# A nanobody against a plasmid stabilization protein, mutation by mutation

We start with a 122-residue nanobody that lays its CDR2 along a strand of its target and its CDR3 against the target's helices. That target is a plasmid stabilization system protein from the Rhizobium/Agrobacterium group. Every structure and binding effect here is computed, not measured.

The target: MTKARIYSLSSRAIRDLIDLYKFLEDKNPVAGEQLVSAIERKIRDTARLGLTGVSRDWISSGLRAVNHKNRCIYFRVKENELRILRIVHGHQHIGAEDVEEEN

The starting binder: EVQLVESGGGLVQPGGSLTLSCAASGFTFSTSWMAWYRQAPGKKRELVAGISGELATHYMDSVKGRFTISRDNAKNSVYLQMNSLRAEDTAVYYCARGRRLGDVLRGVDVSWGQGTLVTVSS

Predicted starting complex, target first:
């Protein structure tokens, strides 16, 4: 049974997006804006459609992921929301510490 | 013309509660990212909480669990319920509007209110 959800962004996920924006702003600011908007749309659509991505349990129990292009979006599924934890390059190594729940 | 009018600021004791309100006009409220920022004396303005038209949220770490952002699209209003207030929460709080998440994250192309002062002191 799929249940539509909202999402929430952790401070680490916000920082990841800001860093992505800054990395692209000097070279191609339009591309940065488009990528951040597309990532937000991917997150929103995943949540609204009741999707839960793919398991990343070997990193941390209950961790889920979806991809948009070369970015991997890590999250946990709660009853009424997706809790977005990190948004990183798909080749970036992620350990359990990197997806630790904040308060 | 975009207008954002904050209210609800005041003096409160540590541990107390306060509700900030922001009445908005002059733009499509239901699809905008709304946010609260704050600025303490001598510090940069910082994003406290944000909410999308579809109720996606973000909170800065030091307020998560204590503050709740909400919106009422019928009243074109956004709220910040502040509980368990601390001296460090003392600041001018600004209502803000961006068309998209990136605007709010960067604080660029954002419309600002005039601010409402919150003082947490015994």
């Amino acid at each position: 049974m799929t249940k539509a959800r909202i999402y929430s962004l952790s401070s680490r996920a916000i920082r990841d997006l800001i860093d992505l924006y800054k990395f692209l702003e000097d070279k191609n600011p339009v591309a940065g804006e488009q990528l951040v908007s597309a990532i937000e749309r991917k997150i929103r659509d995943t949540a609204r459609l009741g999707l839960t991505g793919v398991s990343r349990d070997w990193i941390s129990s209950g961790l889920r992921a979806v991809n948009h292009k070369n970015r991997c979006i890590y999250f946990r599924v709660k009853e009424n929301e997706l809790r977005i934890l990190r948004i990183v390059h798909g080749h970036q190594h992620i350990g359990a510490e990197d997806v630790e729940e904040e308060n | 013309e975009v207008q954002l009018v904050e209210s609800g600021g005041g003096l409160v004791q540590p541990g107390g509660s306060l509700t900030l309100s922001c009445a908005a006009s002059g733009f499509t409220f239901s699809t905008s990212w709304m946010a609260w920022y704050r600025q303490a004396p001598g510090k940069k303005r910082e994003l406290v909480a944000g909410i999308s038209g579809e109720l996606a949220t973000h909170y800065m770490d030091s307020v998560k669990g204590r503050f709740t952002i909400s919106r009422d699209n019928a009243k074109n209003s956004v709220y910040l319920q502040m509980n368990s207030l601390r001296a460090e929460d003392t600041a001018v709080y600004y209502c803000a509007r961006g068309r998209r998440l990136g605007d709010v994250l960067r604080g660029v192309d954002v419309s600002w209110g005039q601010g409402t002062l919150v003082t947490v002191s015994s």

In CDR2, the backbone of T57 hydrogen-bonds to that of target Y7 and L9, while E54 forms salt bridges with target R44 and R48. In CDR3, R100 pairs with target E33, L105 rests on target I14 and L17, and R106 reaches target Y21 and E25. We build each mutant from the best design so far, the incumbent, and compare the two.

## E54D/A56L

We begin in CDR2 with E54D/A56L, and predicted binding is much weaker. In the incumbent, E54 meets target R44 and R48, and A56 sits against target Y7. The mutant cannot be placed reliably, so we have no new contacts to tell the mutations apart.

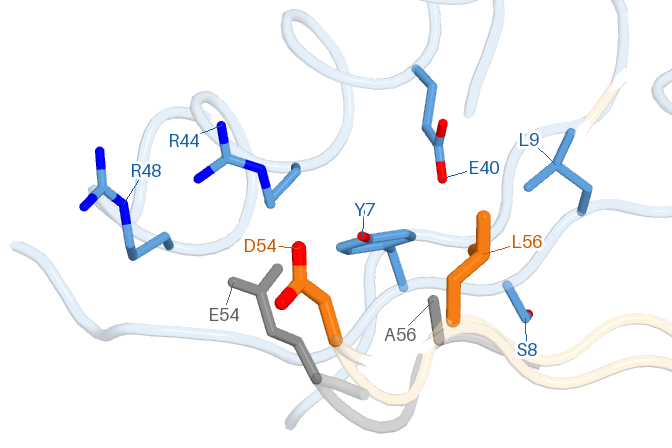
E54D/A56L near target Y7, R44 and R48, with old side chains gray, new ones orange and target residues blue. In every panel, a dashed line is a polar contact in that particular model; some don't hold up in repeat predictions, and the text doesn't count them.

## E54D

Take E54D alone: predicted binding is again much weaker, and the pose uncertain. Aspartate keeps the charge but is one carbon shorter. In this version of the loop, it may struggle to reach target R44 and R48.

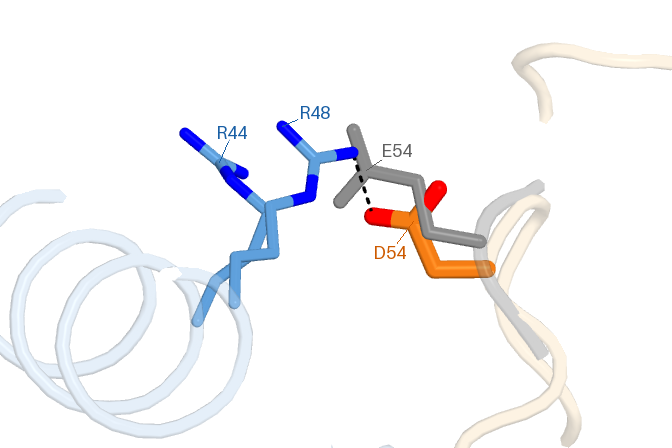
E54D beside target R44 and R48.

## L105P

Over in CDR3, L105P makes predicted binding far weaker. Leucine covers target I14 and L17, whereas the proline mutant has no dependable pose. Proline offers less hydrophobic reach and constrains the backbone, and either could matter.

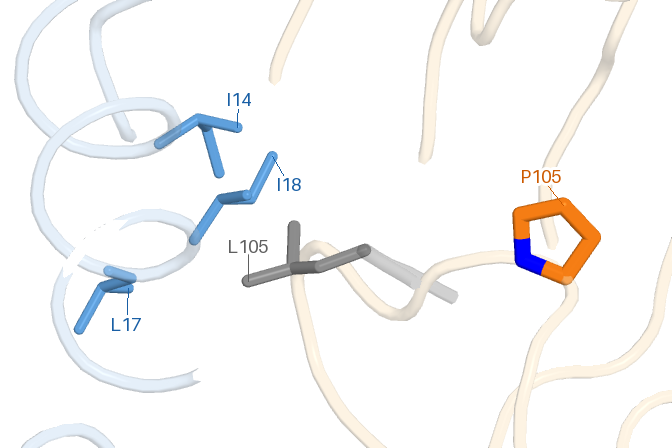
L105P laid onto the incumbent's pose, by target I14, L17 and I18.

## L55G

With L55G in CDR2, predicted binding is much stronger. Leucine only grazes target I6 and Y7, and glycine grazes I6, so look at the surroundings. Binder W33, A56 and H58 gain packing against target E40, I6 and L9, respectively, while binder H58 and Y59 give up hydrogen bonds. Glycine's flexibility may let the loop settle differently. We carry L55G forward.

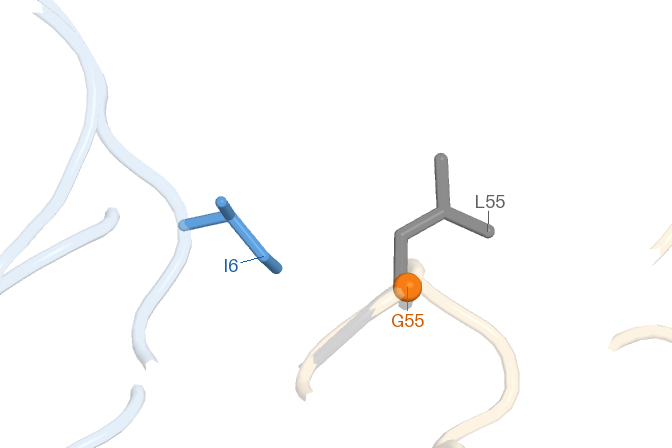
L55G next to target I6.

## H58I/G102I

H58I/G102I changes both loops and gives stronger predicted binding. I58 touches target L9 and I14, as the histidine does. At binder position 102, glycine hardly reaches the target, but isoleucine lies against target Y21 and V36. Binder L105 also picks up target I18, though some packing elsewhere goes. Covering more hydrophobic surface is a plausible explanation, but we cannot credit either mutation alone. Both join the incumbent.

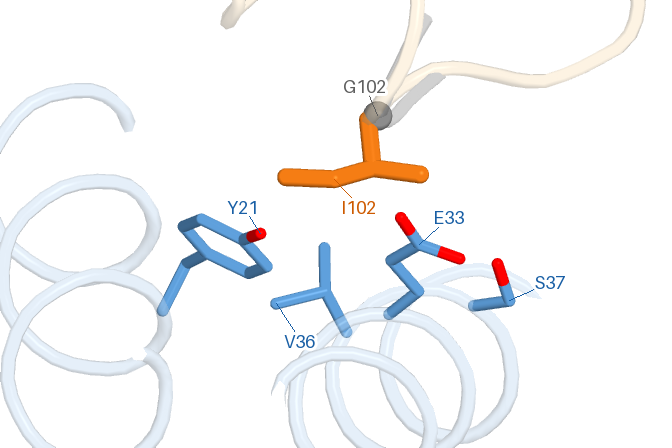
G102I among target Y21, E33, V36 and S37.

## T57M/R106Y

Next comes T57M/R106Y, with much weaker predicted binding. M57 keeps the backbone pairing with target L9 and extends it to Y7. In the incumbent, R106 now hydrogen-bonds to target Y21 and forms a salt bridge with target E33. Tyrosine instead lies along target Y21, K22 and E25, hydrogen-bonding to the last. The lost charge is a suspect, although the methionine may contribute.

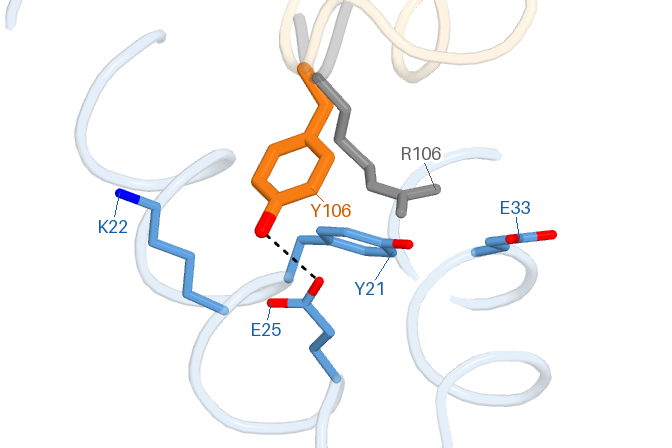
R106Y with target Y21, K22, E25 and E33.

## I102V/R106W

For I102V/R106W, predicted binding is weaker. The smaller valine keeps target V36 but trades Y21 for E33. Tryptophan spreads over target L17, I18, Y21 and V36, without arginine's salt bridge or hydrogen bond, and binder L105 loses target I18. Apparently the broad hydrophobic contact does not repay what the pair gives up.

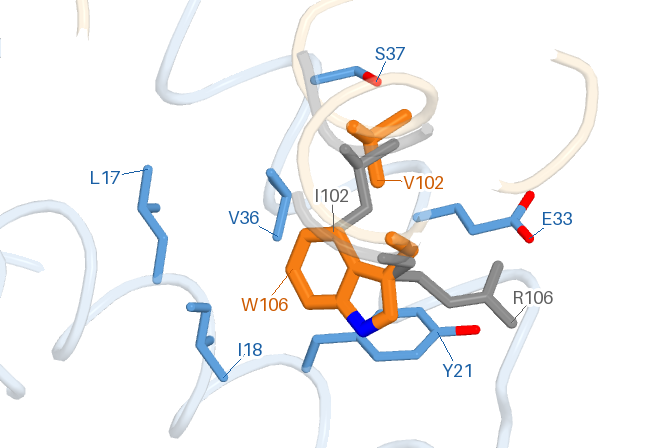
I102V/R106W amid target L17, I18, Y21, E33 and V36.

## L105D/R106Y

L105D/R106Y leaves predicted binding far weaker, with no trustworthy pose to inspect. Reasoning from the incumbent, we are putting a charge where leucine meets target L17 and I18, and removing a partner of target E33. Both could be costly, since burying a carboxylate strips away its water and tyrosine cannot form a salt bridge.

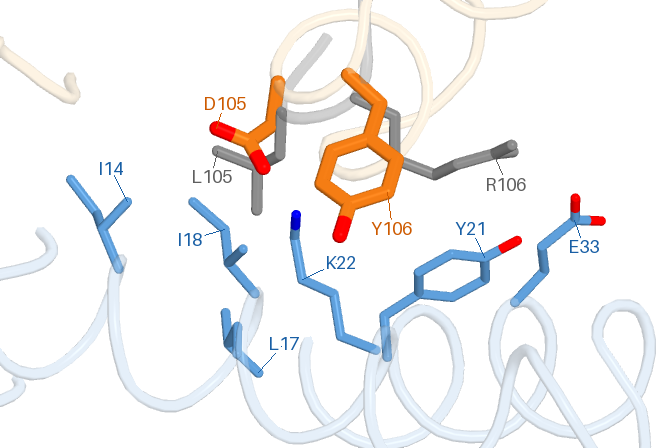
L105D/R106Y overlaid on the incumbent's pose, near target L17, I18, Y21 and E33.

## V108A

With V108A, predicted binding is essentially unchanged. Neither side chain at this CDR3 position makes lasting contact with the target. Elsewhere, gains and losses may cancel: for example, binder D61 gains a salt bridge to target R15, while binder R106 loses its hydrogen bond to target Y21. We keep the valine.

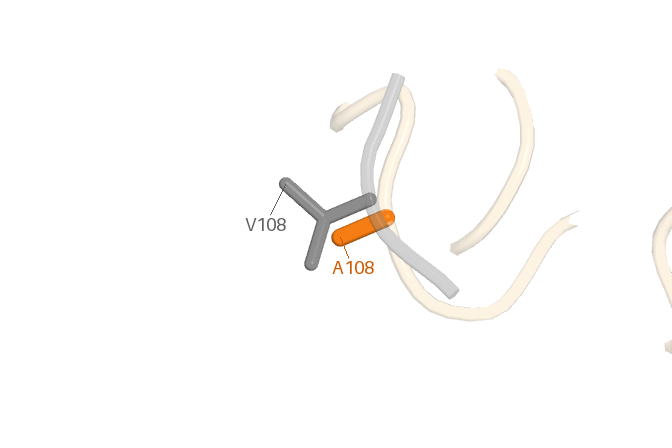
V108A, with no target residue close enough to draw.

## G55T/R106L

Now G55T/R106L: much weaker predicted binding. Threonine, like glycine, only brushes target I6. Leucine contacts target I18 and Y21 but cannot supply arginine's polar interactions. We may be paying for a stiffer CDR2, for the missing bridge to target E33, or for both.

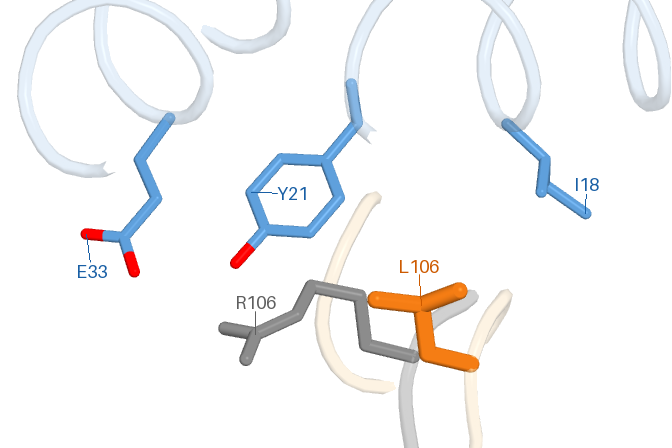
R106L beside target I18, Y21 and E33.

## L105Y

The single mutation L105Y makes predicted binding much weaker. Tyrosine keeps target I18, leaves L17 and hydrogen-bonds to target K22. Notice that the whole pose shifts, and over in CDR2, T57 loses its backbone pairing with target L9. The ring seems a poor fit for leucine's place, with consequences across the interface.

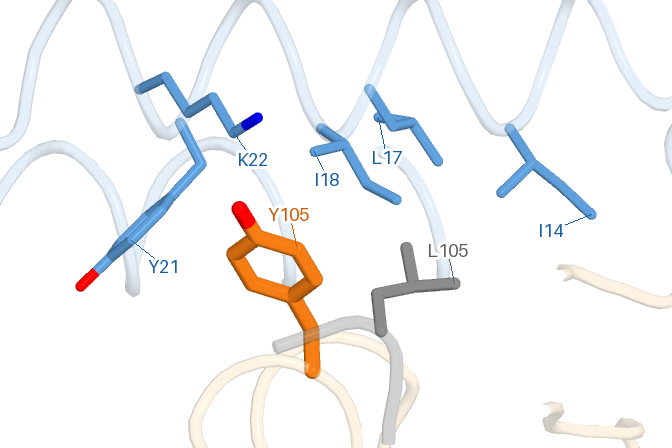
L105Y among target I14, L17, I18, Y21 and K22.

## R100G/I102L

When we make R100G/I102L, predicted binding is weaker. L102 still covers target Y21 and V36, and adds E33. Glycine, however, drops R100's salt bridge to target E33, and binder R106 loses its own bridge there too. Those losses may outweigh gains such as binder W33 engaging target E40.

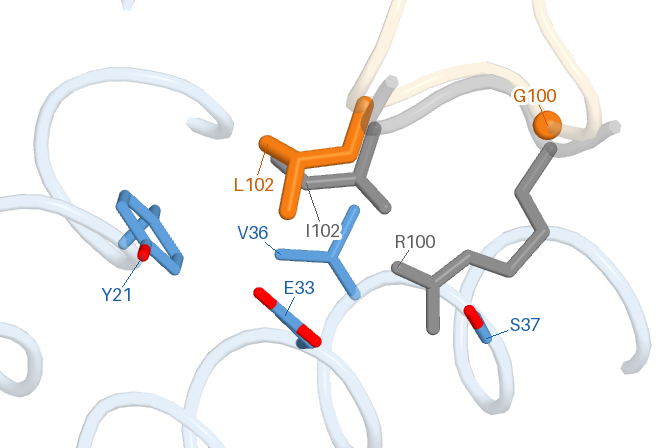
R100G/I102L near target Y21, E33, V36 and S37.

## R100N

R100N changes that arginine alone, and predicted binding comes out weaker. The salt bridge to target E33 gives way to a faint touch on target S37. With no other contact changing, it appears that a short, neutral polar group cannot stand in for the long, charged one.

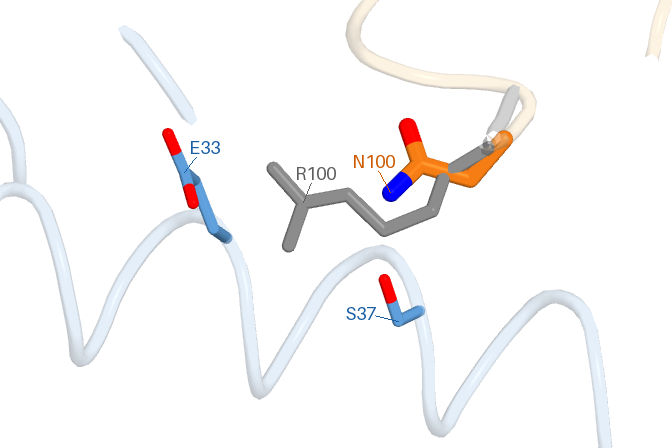
R100N by target E33 and S37.

## R100F

R100F also yields weaker predicted binding. Phenylalanine loses the bridge to target E33 and merely skims target S37. So bulk does not substitute either, which points to the charge pair as arginine's contribution.

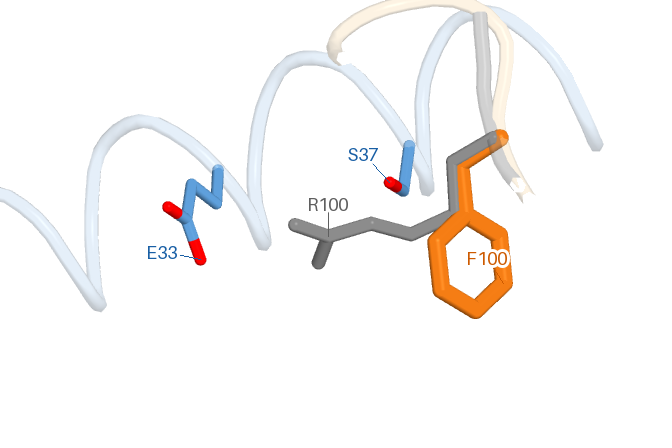
R100F by target E33 and S37.

## Y59S/R106E

For Y59S/R106E, the prediction is weaker binding. Binder position 59 makes only glancing contact with either side chain. E106 stays against target Y21 but loses the hydrogen bond and the bridge to target E33. An acid near another acid is probably unfavorable, though we cannot separate that from losing the tyrosine.

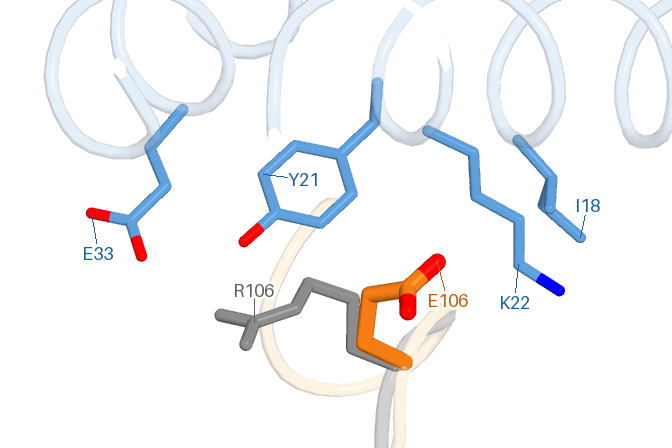
R106E with target I18, Y21, K22 and E33.

## W33L/R106K

W33L/R106K gives far weaker predicted binding. In CDR1, W33 lightly touches target Y7 and E40, while leucine makes no consistent contact. Lysine keeps the positive charge and rests on target Y21, yet forms neither the hydrogen bond nor the salt bridge. The shape of arginine's guanidinium group may matter, as may the lost tryptophan.

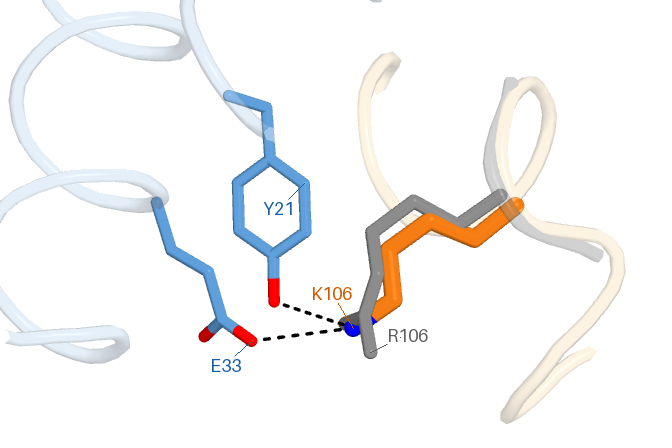
R106K next to target Y21 and E33.

## E54D/I58F

Back in CDR2, E54D/I58F makes predicted binding stronger. D54 bridges to target R48, where the incumbent's glutamate uses R44. F58 presents a larger, aromatic surface to the same target L9 and I14. Meanwhile, binder D61 pairs with target R15, and binder W33 and L105 gain target E40 and I14, respectively.

Recall that E54D alone greatly weakens predicted binding in the starting design. Perhaps the loop with G55 accommodates a shorter acid, or perhaps phenylalanine more than covers its cost. Both mutations enter the incumbent.

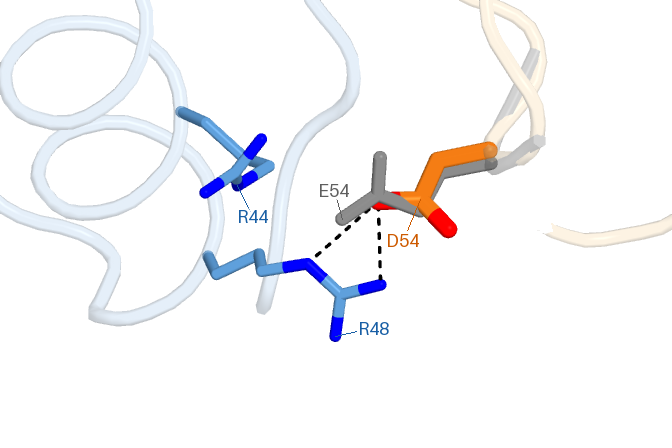
E54D alongside target R44 and R48.

## F58W/R106F

With F58W/R106F, predicted binding becomes much weaker. Tryptophan still meets target L9 and I14, but binder M60 loses target I14, and binder L105 loses target L17. F106 lies on target I18, Y21 and K22, leaving target E33 behind. Crowding in CDR2 and the lost salt bridge are both possible causes.

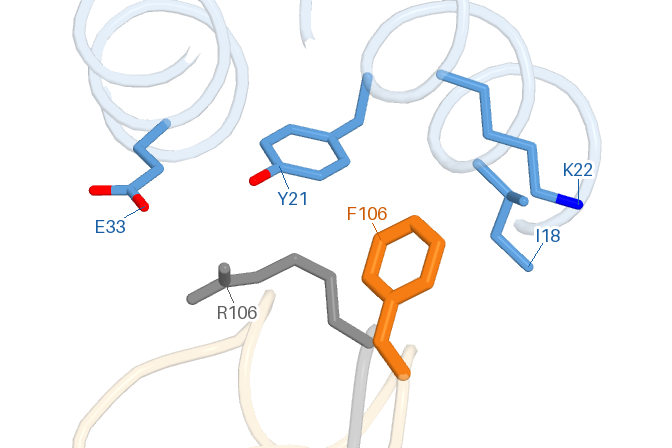
R106F near target I18, Y21, K22 and E33.

## E54D/L55G/H58F/G102I together

Our best design carries E54D/L55G/H58F/G102I. Its predicted binding is much stronger than the start's, and its interface is modelled with confidence.

Its sequence: EVQLVESGGGLVQPGGSLTLSCAASGFTFSTSWMAWYRQAPGKKRELVAGISGDGATFYMDSVKGRFTISRDNAKNSVYLQMNSLRAEDTAVYYCARGRRLIDVLRGVDVSWGQGTLVTVSS

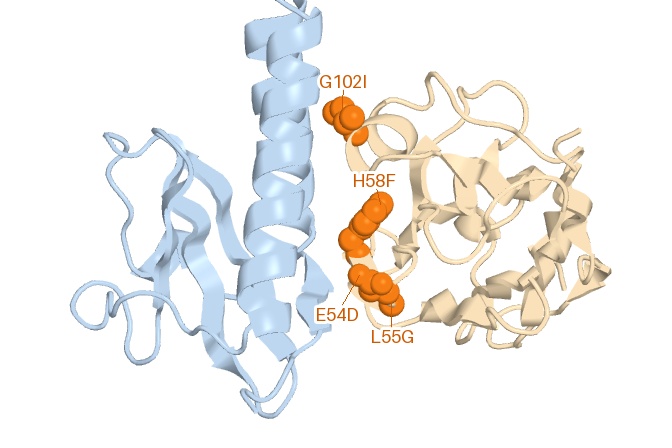
The whole complex, with the target pale blue, the binder pale orange and side chains that differ from the start as orange spheres.

So what does this target want? In CDR2, the predictions favor backbone pairing between T57 and target L9, glycine at 55, and a hydrophobic side chain at 58 over target L9 and I14, phenylalanine in our best design. An acid at 54 faces the target's arginines, though the length that works may depend on its neighbors. From the framework, M60 meets target I14, and D61 engages target S11 and R15.

In CDR3, they favor aliphatic side chains against the helices: isoleucine at 102 on target Y21 and V36, and leucine at 105 on target I14, L17 and I18. Flanking these, arginines at 100 and 106 converge on target E33.

They argue against proline or tyrosine at 105, probably an acid there too, and against neutral replacements at 100. Every mutant that replaces R106 also has weaker predicted binding, although each carries a second mutation. The pattern they favor is to cover the target's hydrophobic patches while keeping the salt bridges beside them.